# Designing a minibinder for a PRC-barrel protein

The target is a PRC-barrel domain-containing protein from Thermoplasmata.

Target sequence: MICKFVLDSSGKKIGESVSVTEDVLIIKSGSLFLGVPLKHVVSGDKTLVVKGLFDFTKAYELGEKWRKESYREMYQHDQSAKKSK

Starting binder sequence: NVSEEEIREFERMVEEVESYISPRHKRYMDAFLERLRNGELGADSEQYKYSRRTFLDFVEEARKAAAQ

Predicted structure:
Amino acid sequence: MICKFVLDSSGKKIGESVSVTEDVLIIKSGSLFLGVPLKHVVSGDKTLVVKGLFDFTKAYELGEKWRKESYREMYQHDQSAKKSK
Amino acid sequence: NVSEEEIREFERMVEEVESYISPRHKRYMDAFLERLRNGELGADSEQYKYSRRTFLDFVEEARKAAAQ
Repeated sequence: MICKFVLDSSGKKIGESVSVTEDVLIIKSGSLFLGVPLKHVVSGDKTLVVKGLFDFTKAYELGEKWRKESYREMYQHDQSAKKSK
Repeated sequence: NVSEEEIREFERMVEEVESYISPRHKRYMDAFLERLRNGELGADSEQYKYSRRTFLDFVEEARKAAAQ
């Protein structure tokens, strides 16, 4: 489900899938990260489609959360390795 | 199509910063490289151009982490 174009219900490109975290698909749209619940995603052969109305505000919040966690994970990995001996 | 030399350049970038790449970013980068190796992404395709930018963004974030 990663590295596939993601379309809205009208067939317009939202972006590209970059991660799946439990019940959320993360989409990179330009420089933005957007999150969509997996229940709203239909998996095609080469693309993914988001069903129904797209709630951009919620999607932005979920994507930003993922982005910040990935960044902290990068720094925590480095610091945790040092602390744990 | 994307040349073998260009694919090797992407692989060298990963090796360079491997210890600093977020596991979440690494999974995406591996998927991208696999598609390139299989000839699935043409050099002129929108998919390649889009995915290449994402790959390079993740490499740059890891380079910043390595520099600190």

Nothing here comes from an assay: every structure and every effect on binding is a model's prediction.

## The target's strands and the binder's loop

Does phenylalanine in place of both Tyr20 and Gln47 of the binder weaken or strengthen its predicted association with the target? It does neither, so the starting design remains the running best, the base for each round until a variant beats it. Phe47 lies against the target's Cys3, Lys4, Phe5 and Glu16, but binder positions 47 and 51 stop hydrogen-bonding to Glu16. Added packing may offset those losses, while Phe20 only grazes the target.

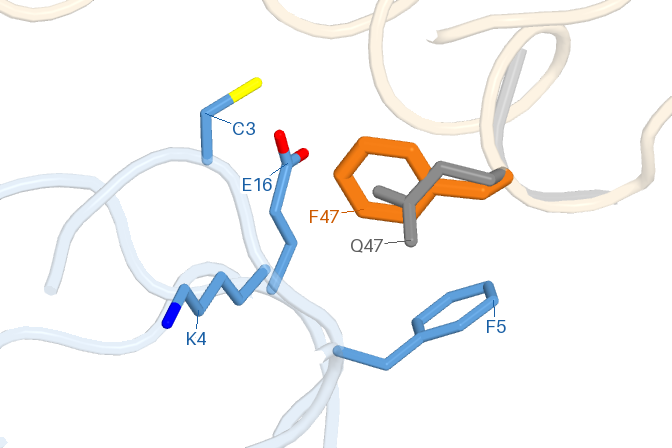
Phenylalanine (orange) in place of Gln47 (gray), with the target's Cys3, Lys4, Phe5 and Glu16 (blue). Here and below, any dashes link polar atoms that lie close in one sampled model; only those that persist from model to model count as bonds in the text.

Is predicted binding gained or reduced with asparagine in place of Ser22, leucine in place of Glu46 and glutamine in place of Thr54? It is greatly reduced. Gln54 gains a hydrogen bond to the target's Lys28, but Asn22, in the binder's loop, loses one to target Glu73, and uncharged Leu46 cannot keep the salt bridge to target Lys13. The binder also shifts, which makes blame hard to assign.

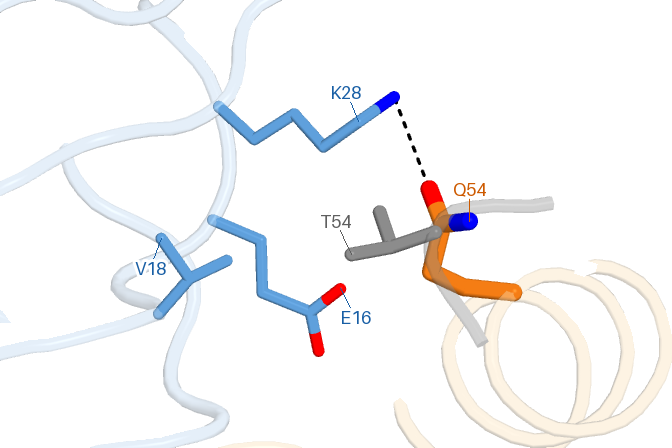
Glutamine in place of Thr54, with the target's Glu16, Val18 and Lys28.

Would you expect serine in place of Tyr50 and glycine in place of Phe58 to push the modelled affinity up or down? It goes far down. Ser50 hydrogen-bonds to the target's Glu16 but gives up tyrosine's bonds to the target backbone at Lys28 and Gly30. Glycine has no side chain to rest on target Phe33, and the binder moves. Losing either ring could be responsible.

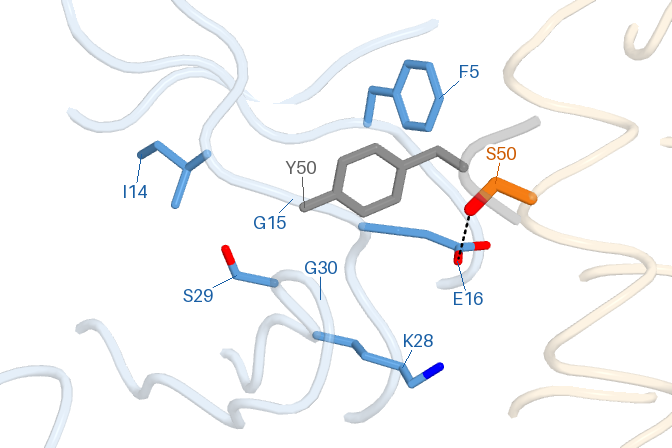
Serine in place of Tyr50, with the target's Phe5, Glu16, Lys28 and Gly30.

## The binder's second and third helices

Is complex formation favoured or disfavoured by asparagine in place of Ser19, phenylalanine in place of Arg24 and glutamate in place of Tyr28? It is heavily disfavoured in the prediction, which yields no reliable arrangement of the pair. In the running best, Arg24 forms salt bridges with the target's Glu69 and Glu73, while Tyr28 covers target Cys3 and Val18 and hydrogen-bonds to Glu16. A glutamate there might repel that acid.

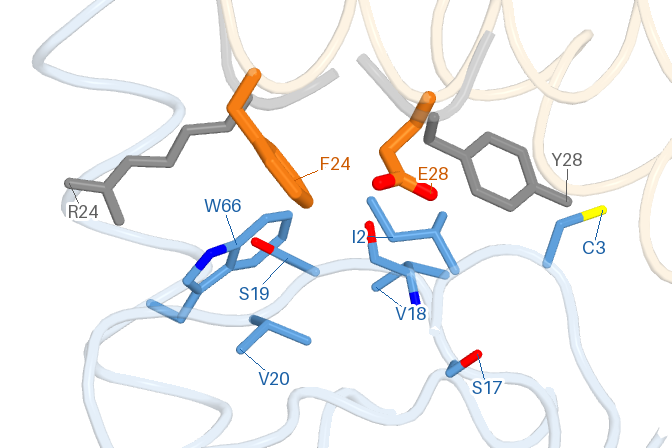
Phenylalanine in place of Arg24 and glutamate in place of Tyr28, overlaid on the earlier design's pose, with the target's Cys3, Val18 and Trp66.

Does the variant with leucine in place of Glu61 and valine in place of Ala65 weaken or strengthen the modelled association? It strengthens it and becomes the running best. Both positions keep touching the target's Met74, while Leu61 adds target Tyr71 and Val65 adds target Tyr75. These branched hydrophobic side chains probably suit that oily stretch of helix, though neither is tested alone.

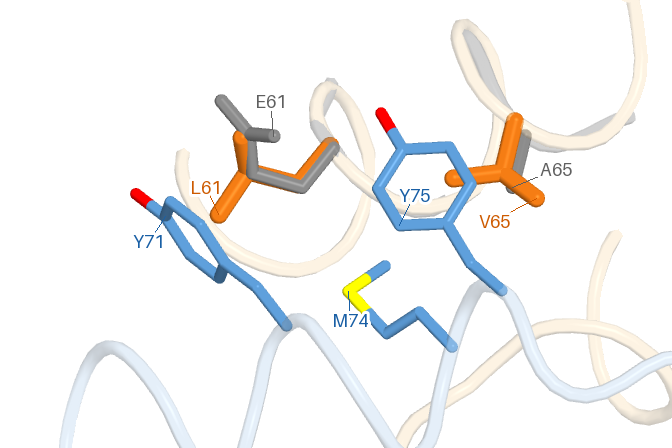
Leucine in place of Glu61 and valine in place of Ala65, with the target's Tyr71, Met74 and Tyr75.

Is computed binding gained or reduced with valine in place of Ser22 and serine in place of Ala31? It is sharply reduced. Ser31 settles against the target's Ile2, but Val22 lacks the hydroxyl that bonds to target Glu73, and the binder's His25 loses its hydrogen bond to target Ser70. The loop may need serine's particular size and polarity.

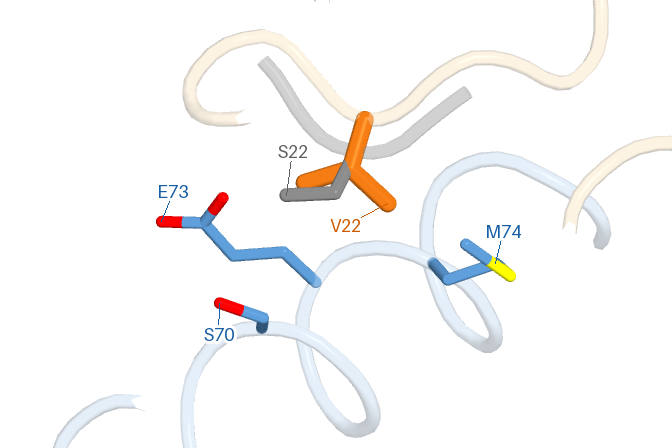
Valine in place of Ser22, with the target's Ser70, Glu73 and Met74.

## Around the target's Phe5 and Glu16

Which way do you think leucine in place of Ser51 and serine in place of Asp57 push the predicted affinity? They push it down. Leu51 touches the target's Cys3 and Glu16 but cannot hydrogen-bond to the acid, and Ser57 drops the salt bridge to target Lys28. The binder's Gln47 also loses its bonds to the target backbone, so leucine's bulk may be disturbing a polar network.

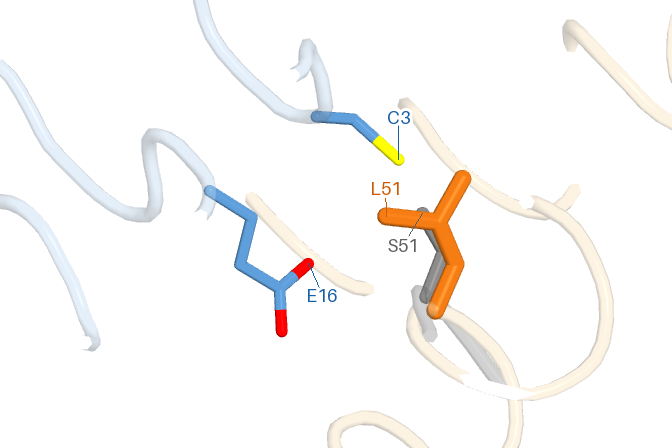
Leucine in place of Ser51, with the target's Cys3 and Glu16.

Is complex formation favoured or disfavoured by leucine in place of Gln47, histidine in place of Tyr50 and isoleucine in place of Gln68? Neither: the prediction is about level, and the running best stays. Leu47 gives up its hydrogen bonds but lies along the target's Cys3, Lys4 and Phe5. His50 trades bonds to the target backbone for one to target Glu16, perhaps compensating. Ile68 makes no lasting contact.

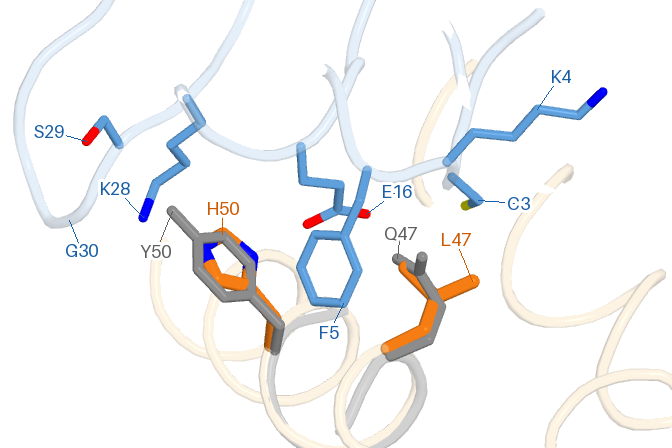
Histidine in place of Tyr50 and leucine in place of Gln47, with the target's Cys3, Lys4, Phe5 and Glu16.

Does the variant with tryptophan in place of Tyr50 and histidine in place of Phe58 weaken or strengthen the predicted association? It weakens it. Trp50 meets the target's Phe5, Lys13 and Gly15 without tyrosine's hydrogen bonds, and the more polar His58 lets go of target Phe33. As in the round with Gly58, losing that ring contact may matter, but position 50 changes both times.

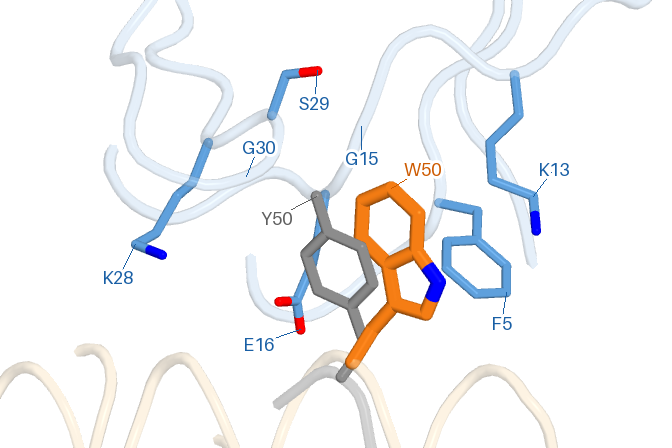
Tryptophan in place of Tyr50, with the target's Phe5, Lys13, Gly15 and Glu16.

## The target's helix and neighbouring strands

Is modelled binding gained or reduced with methionine in place of both Arg24 and Phe58? It is reduced by a wide margin. Met24 still touches the target's Trp66 but forms no salt bridges with its Glu69 and Glu73, and the binder's Ser22 loses its bond to Glu73 too. Met58 fails to hold target Phe33, suggesting that a flexible hydrophobic chain is a poor substitute for the phenyl ring.

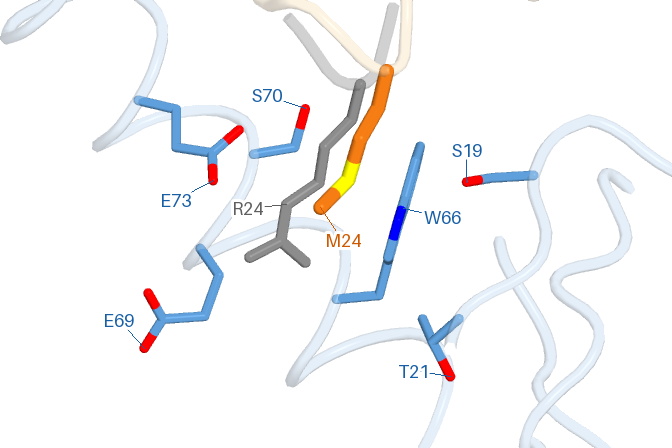
Methionine in place of Arg24, with the target's Trp66, Glu69, Ser70 and Glu73.

Would you say glutamate in place of Ser22 and phenylalanine in place of Tyr50 move the computed affinity up or down? It falls steeply. Glu22 loses the hydrogen bond to the target's Glu73 and brings a negative charge near that acid, a plausible source of repulsion. Phe50 stays on target Phe5 but has no hydroxyl for the target backbone at Lys28 and Gly30.

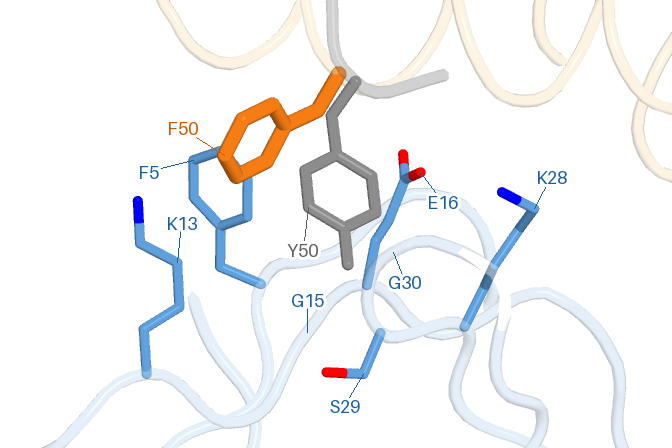
Phenylalanine in place of Tyr50, with the target's Phe5, Lys13, Lys28 and Gly30.

Is complex formation favoured or disfavoured by serine in place of Ile21 and threonine in place of Tyr50? It is predicted to be favoured, and both replacements join the running best. Ser21 brushes the target's Met74 and His77, where isoleucine makes no lasting contact. Thr50 sits against target Phe5 and Glu16 without tyrosine's bonds to the backbone, so those appear dispensable. The contacts do not readily explain the gain.

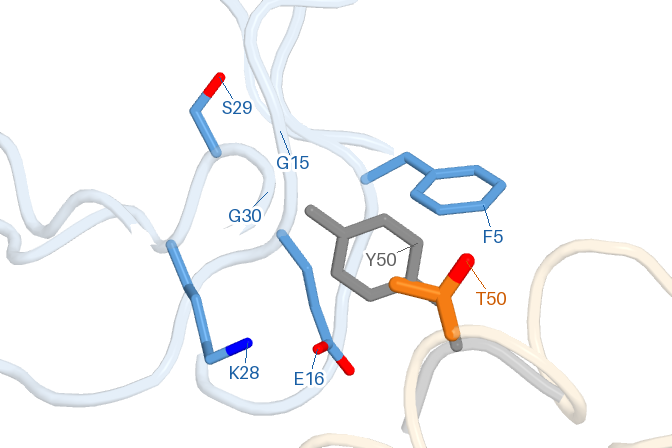
Threonine in place of Tyr50, with the target's Phe5, Glu16, Lys28 and Gly30.

Does the variant with arginine in place of Pro23, alanine in place of Arg24 and serine in place of Asp57 weaken or strengthen the modelled association? It strengthens it, and all three replacements carry forward. Ala24 keeps contact with the target's Trp66 but sheds both salt bridges, and Ser57 gives up the one to target Lys28. Arg23 may more than compensate: it pairs with target Glu73 and also hydrogen-bonds to it through a backbone NH, which proline lacks. The binder's Ser22 now touches Glu73 without bonding to it.

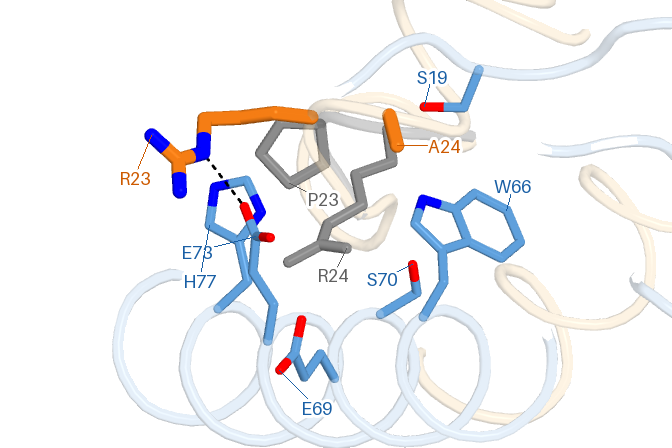
Arginine in place of Pro23 and alanine in place of Arg24, with the target's Trp66, Glu69 and Glu73.

## The rim and centre of the interface

Is predicted binding gained or reduced with proline in place of Ser19, aspartate in place of Glu46 and glutamate in place of Ser57? It is essentially unchanged, so the running best stands. Like their predecessors, Pro19 skims the target's His77 and Asp46 leans on its Phe5. Glu57 restores a salt bridge to target Lys28, which seems to be worth little.

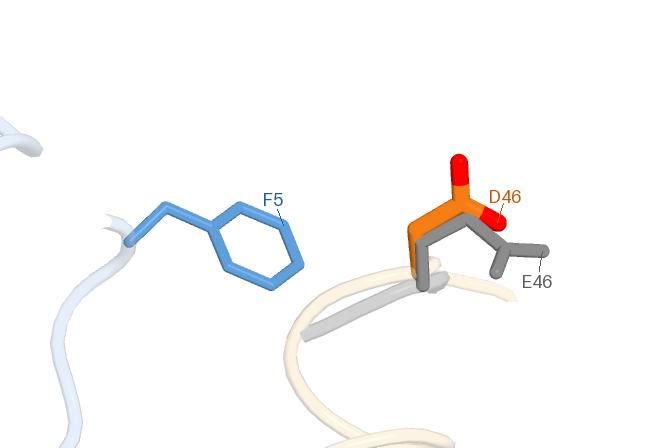
Aspartate in place of Glu46, with the target's Phe5.

What is your guess for glutamine in place of Arg23, valine in place of Arg27 and glutamate in place of Ala62: is the expected affinity up or down? It is far down. Gln23 keeps the backbone hydrogen bond to the target's Glu73 but loses the salt bridge. Val27 remains marginal at target Ile2, and Glu62 presses a charge against target Met74. All three replacements make the binder more negative, which may suit the acidic patch on the target's helix poorly.

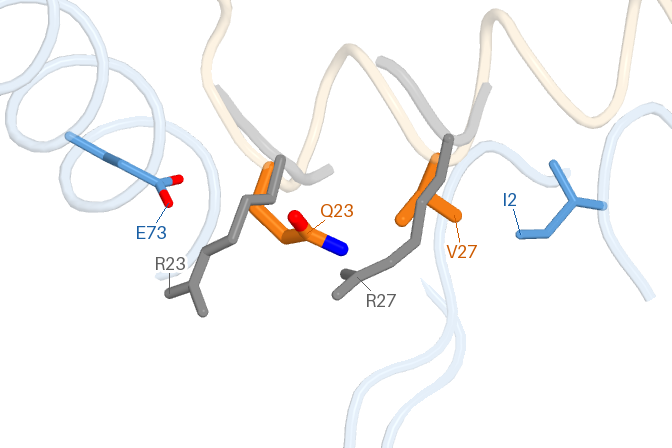
Glutamine in place of Arg23 and valine in place of Arg27, with the target's Ile2 and Glu73.

Is complex formation favoured or disfavoured by serine in place of Thr54, threonine in place of Ala62 and methionine in place of Ala66? It is computed to be disfavoured. Ser54 preserves the hydrogen bond to the target's Glu16 but, a methyl group shorter, no longer rests on target Lys28. Thr62 and Met66 scarcely reach the target, so the lost packing is a plausible, unproven cause.

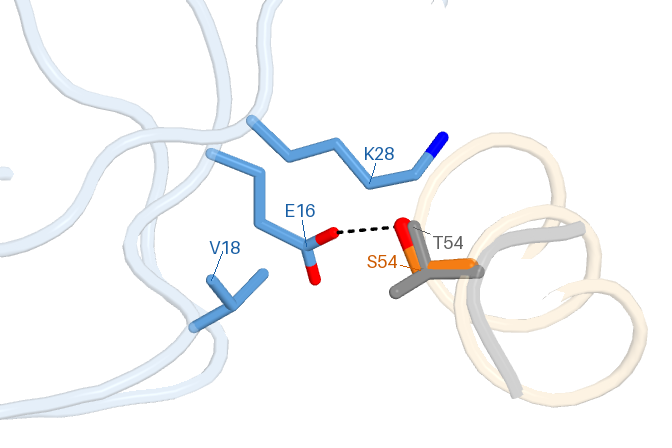
Serine in place of Thr54, with the target's Glu16, Val18 and Lys28.

Does the variant with glycine in place of Ser22 and arginine in place of Tyr28 weaken or strengthen the predicted association? It weakens it severely, leaving the binder's placement too uncertain to read new contacts. Glycine may loosen the loop beside the target's Ser70 and Glu73. Arginine could in principle pair with target Glu16, but it lacks the ring that covers target Cys3 and Val18.

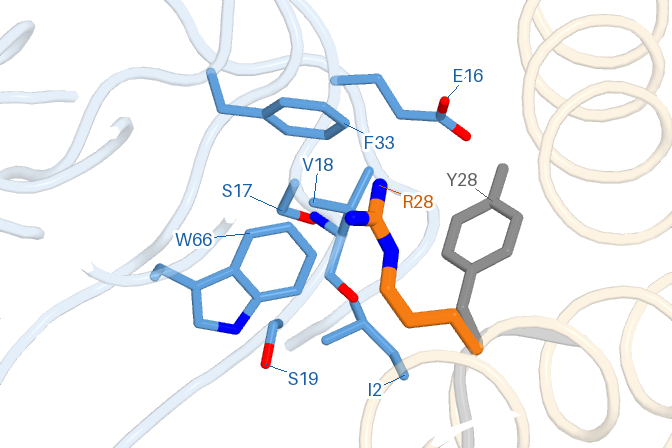
Arginine in place of Tyr28, overlaid on the earlier design's pose, with the target's Glu16, Val18, Phe33 and Trp66.

## The whole interface

The best design overall carries Ser21, Arg23, Ala24, Thr50, Ser57, Leu61 and Val65, and is predicted to bind far better than the starting design.

Final binder sequence: NVSEEEIREFERMVEEVESYSSRAHKRYMDAFLERLRNGELGADSEQYKTSRRTFLSFVELARKVAAQ

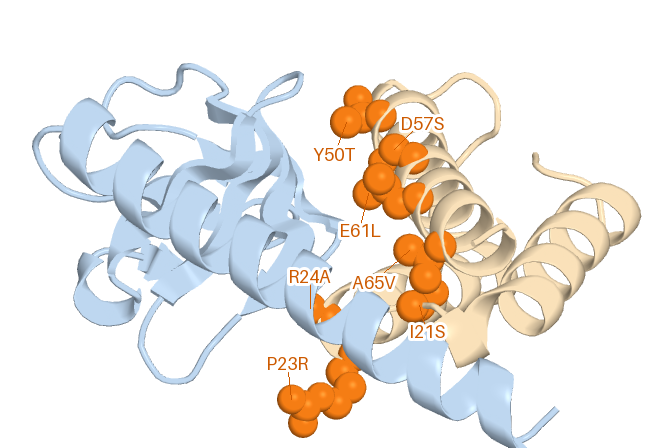
The final complex, with the target pale blue, the binder pale orange and side chains that differ from the start as orange spheres.

Along the target's helix, the predictions favour hydrophobic side chains at binder positions 61 and 65, facing target Tyr71 and Met74. They also favour an arginine that reaches target Glu73, best placed at 23 with alanine at 24, and serine at 22. Every round that replaces this serine fares much worse, although always alongside other replacements.

Across the target's strands, they favour keeping the binder's Tyr28 on target Cys3, Glu16 and Val18, its Phe58 on target Phe33, and the hydroxyls of its Ser51 and Thr54 directed at Glu16. Binder position 50 can be as small as threonine, 47 tolerates hydrophobic residues, and a salt bridge from 57 appears optional.

Since no replacement is tested alone, these preferences are inferences. With that caution, the predictions argue against removing the rings at binder positions 28 and 58, putting a bulky hydrophobic group at 51, or leaving the target's Glu73 without a positive partner.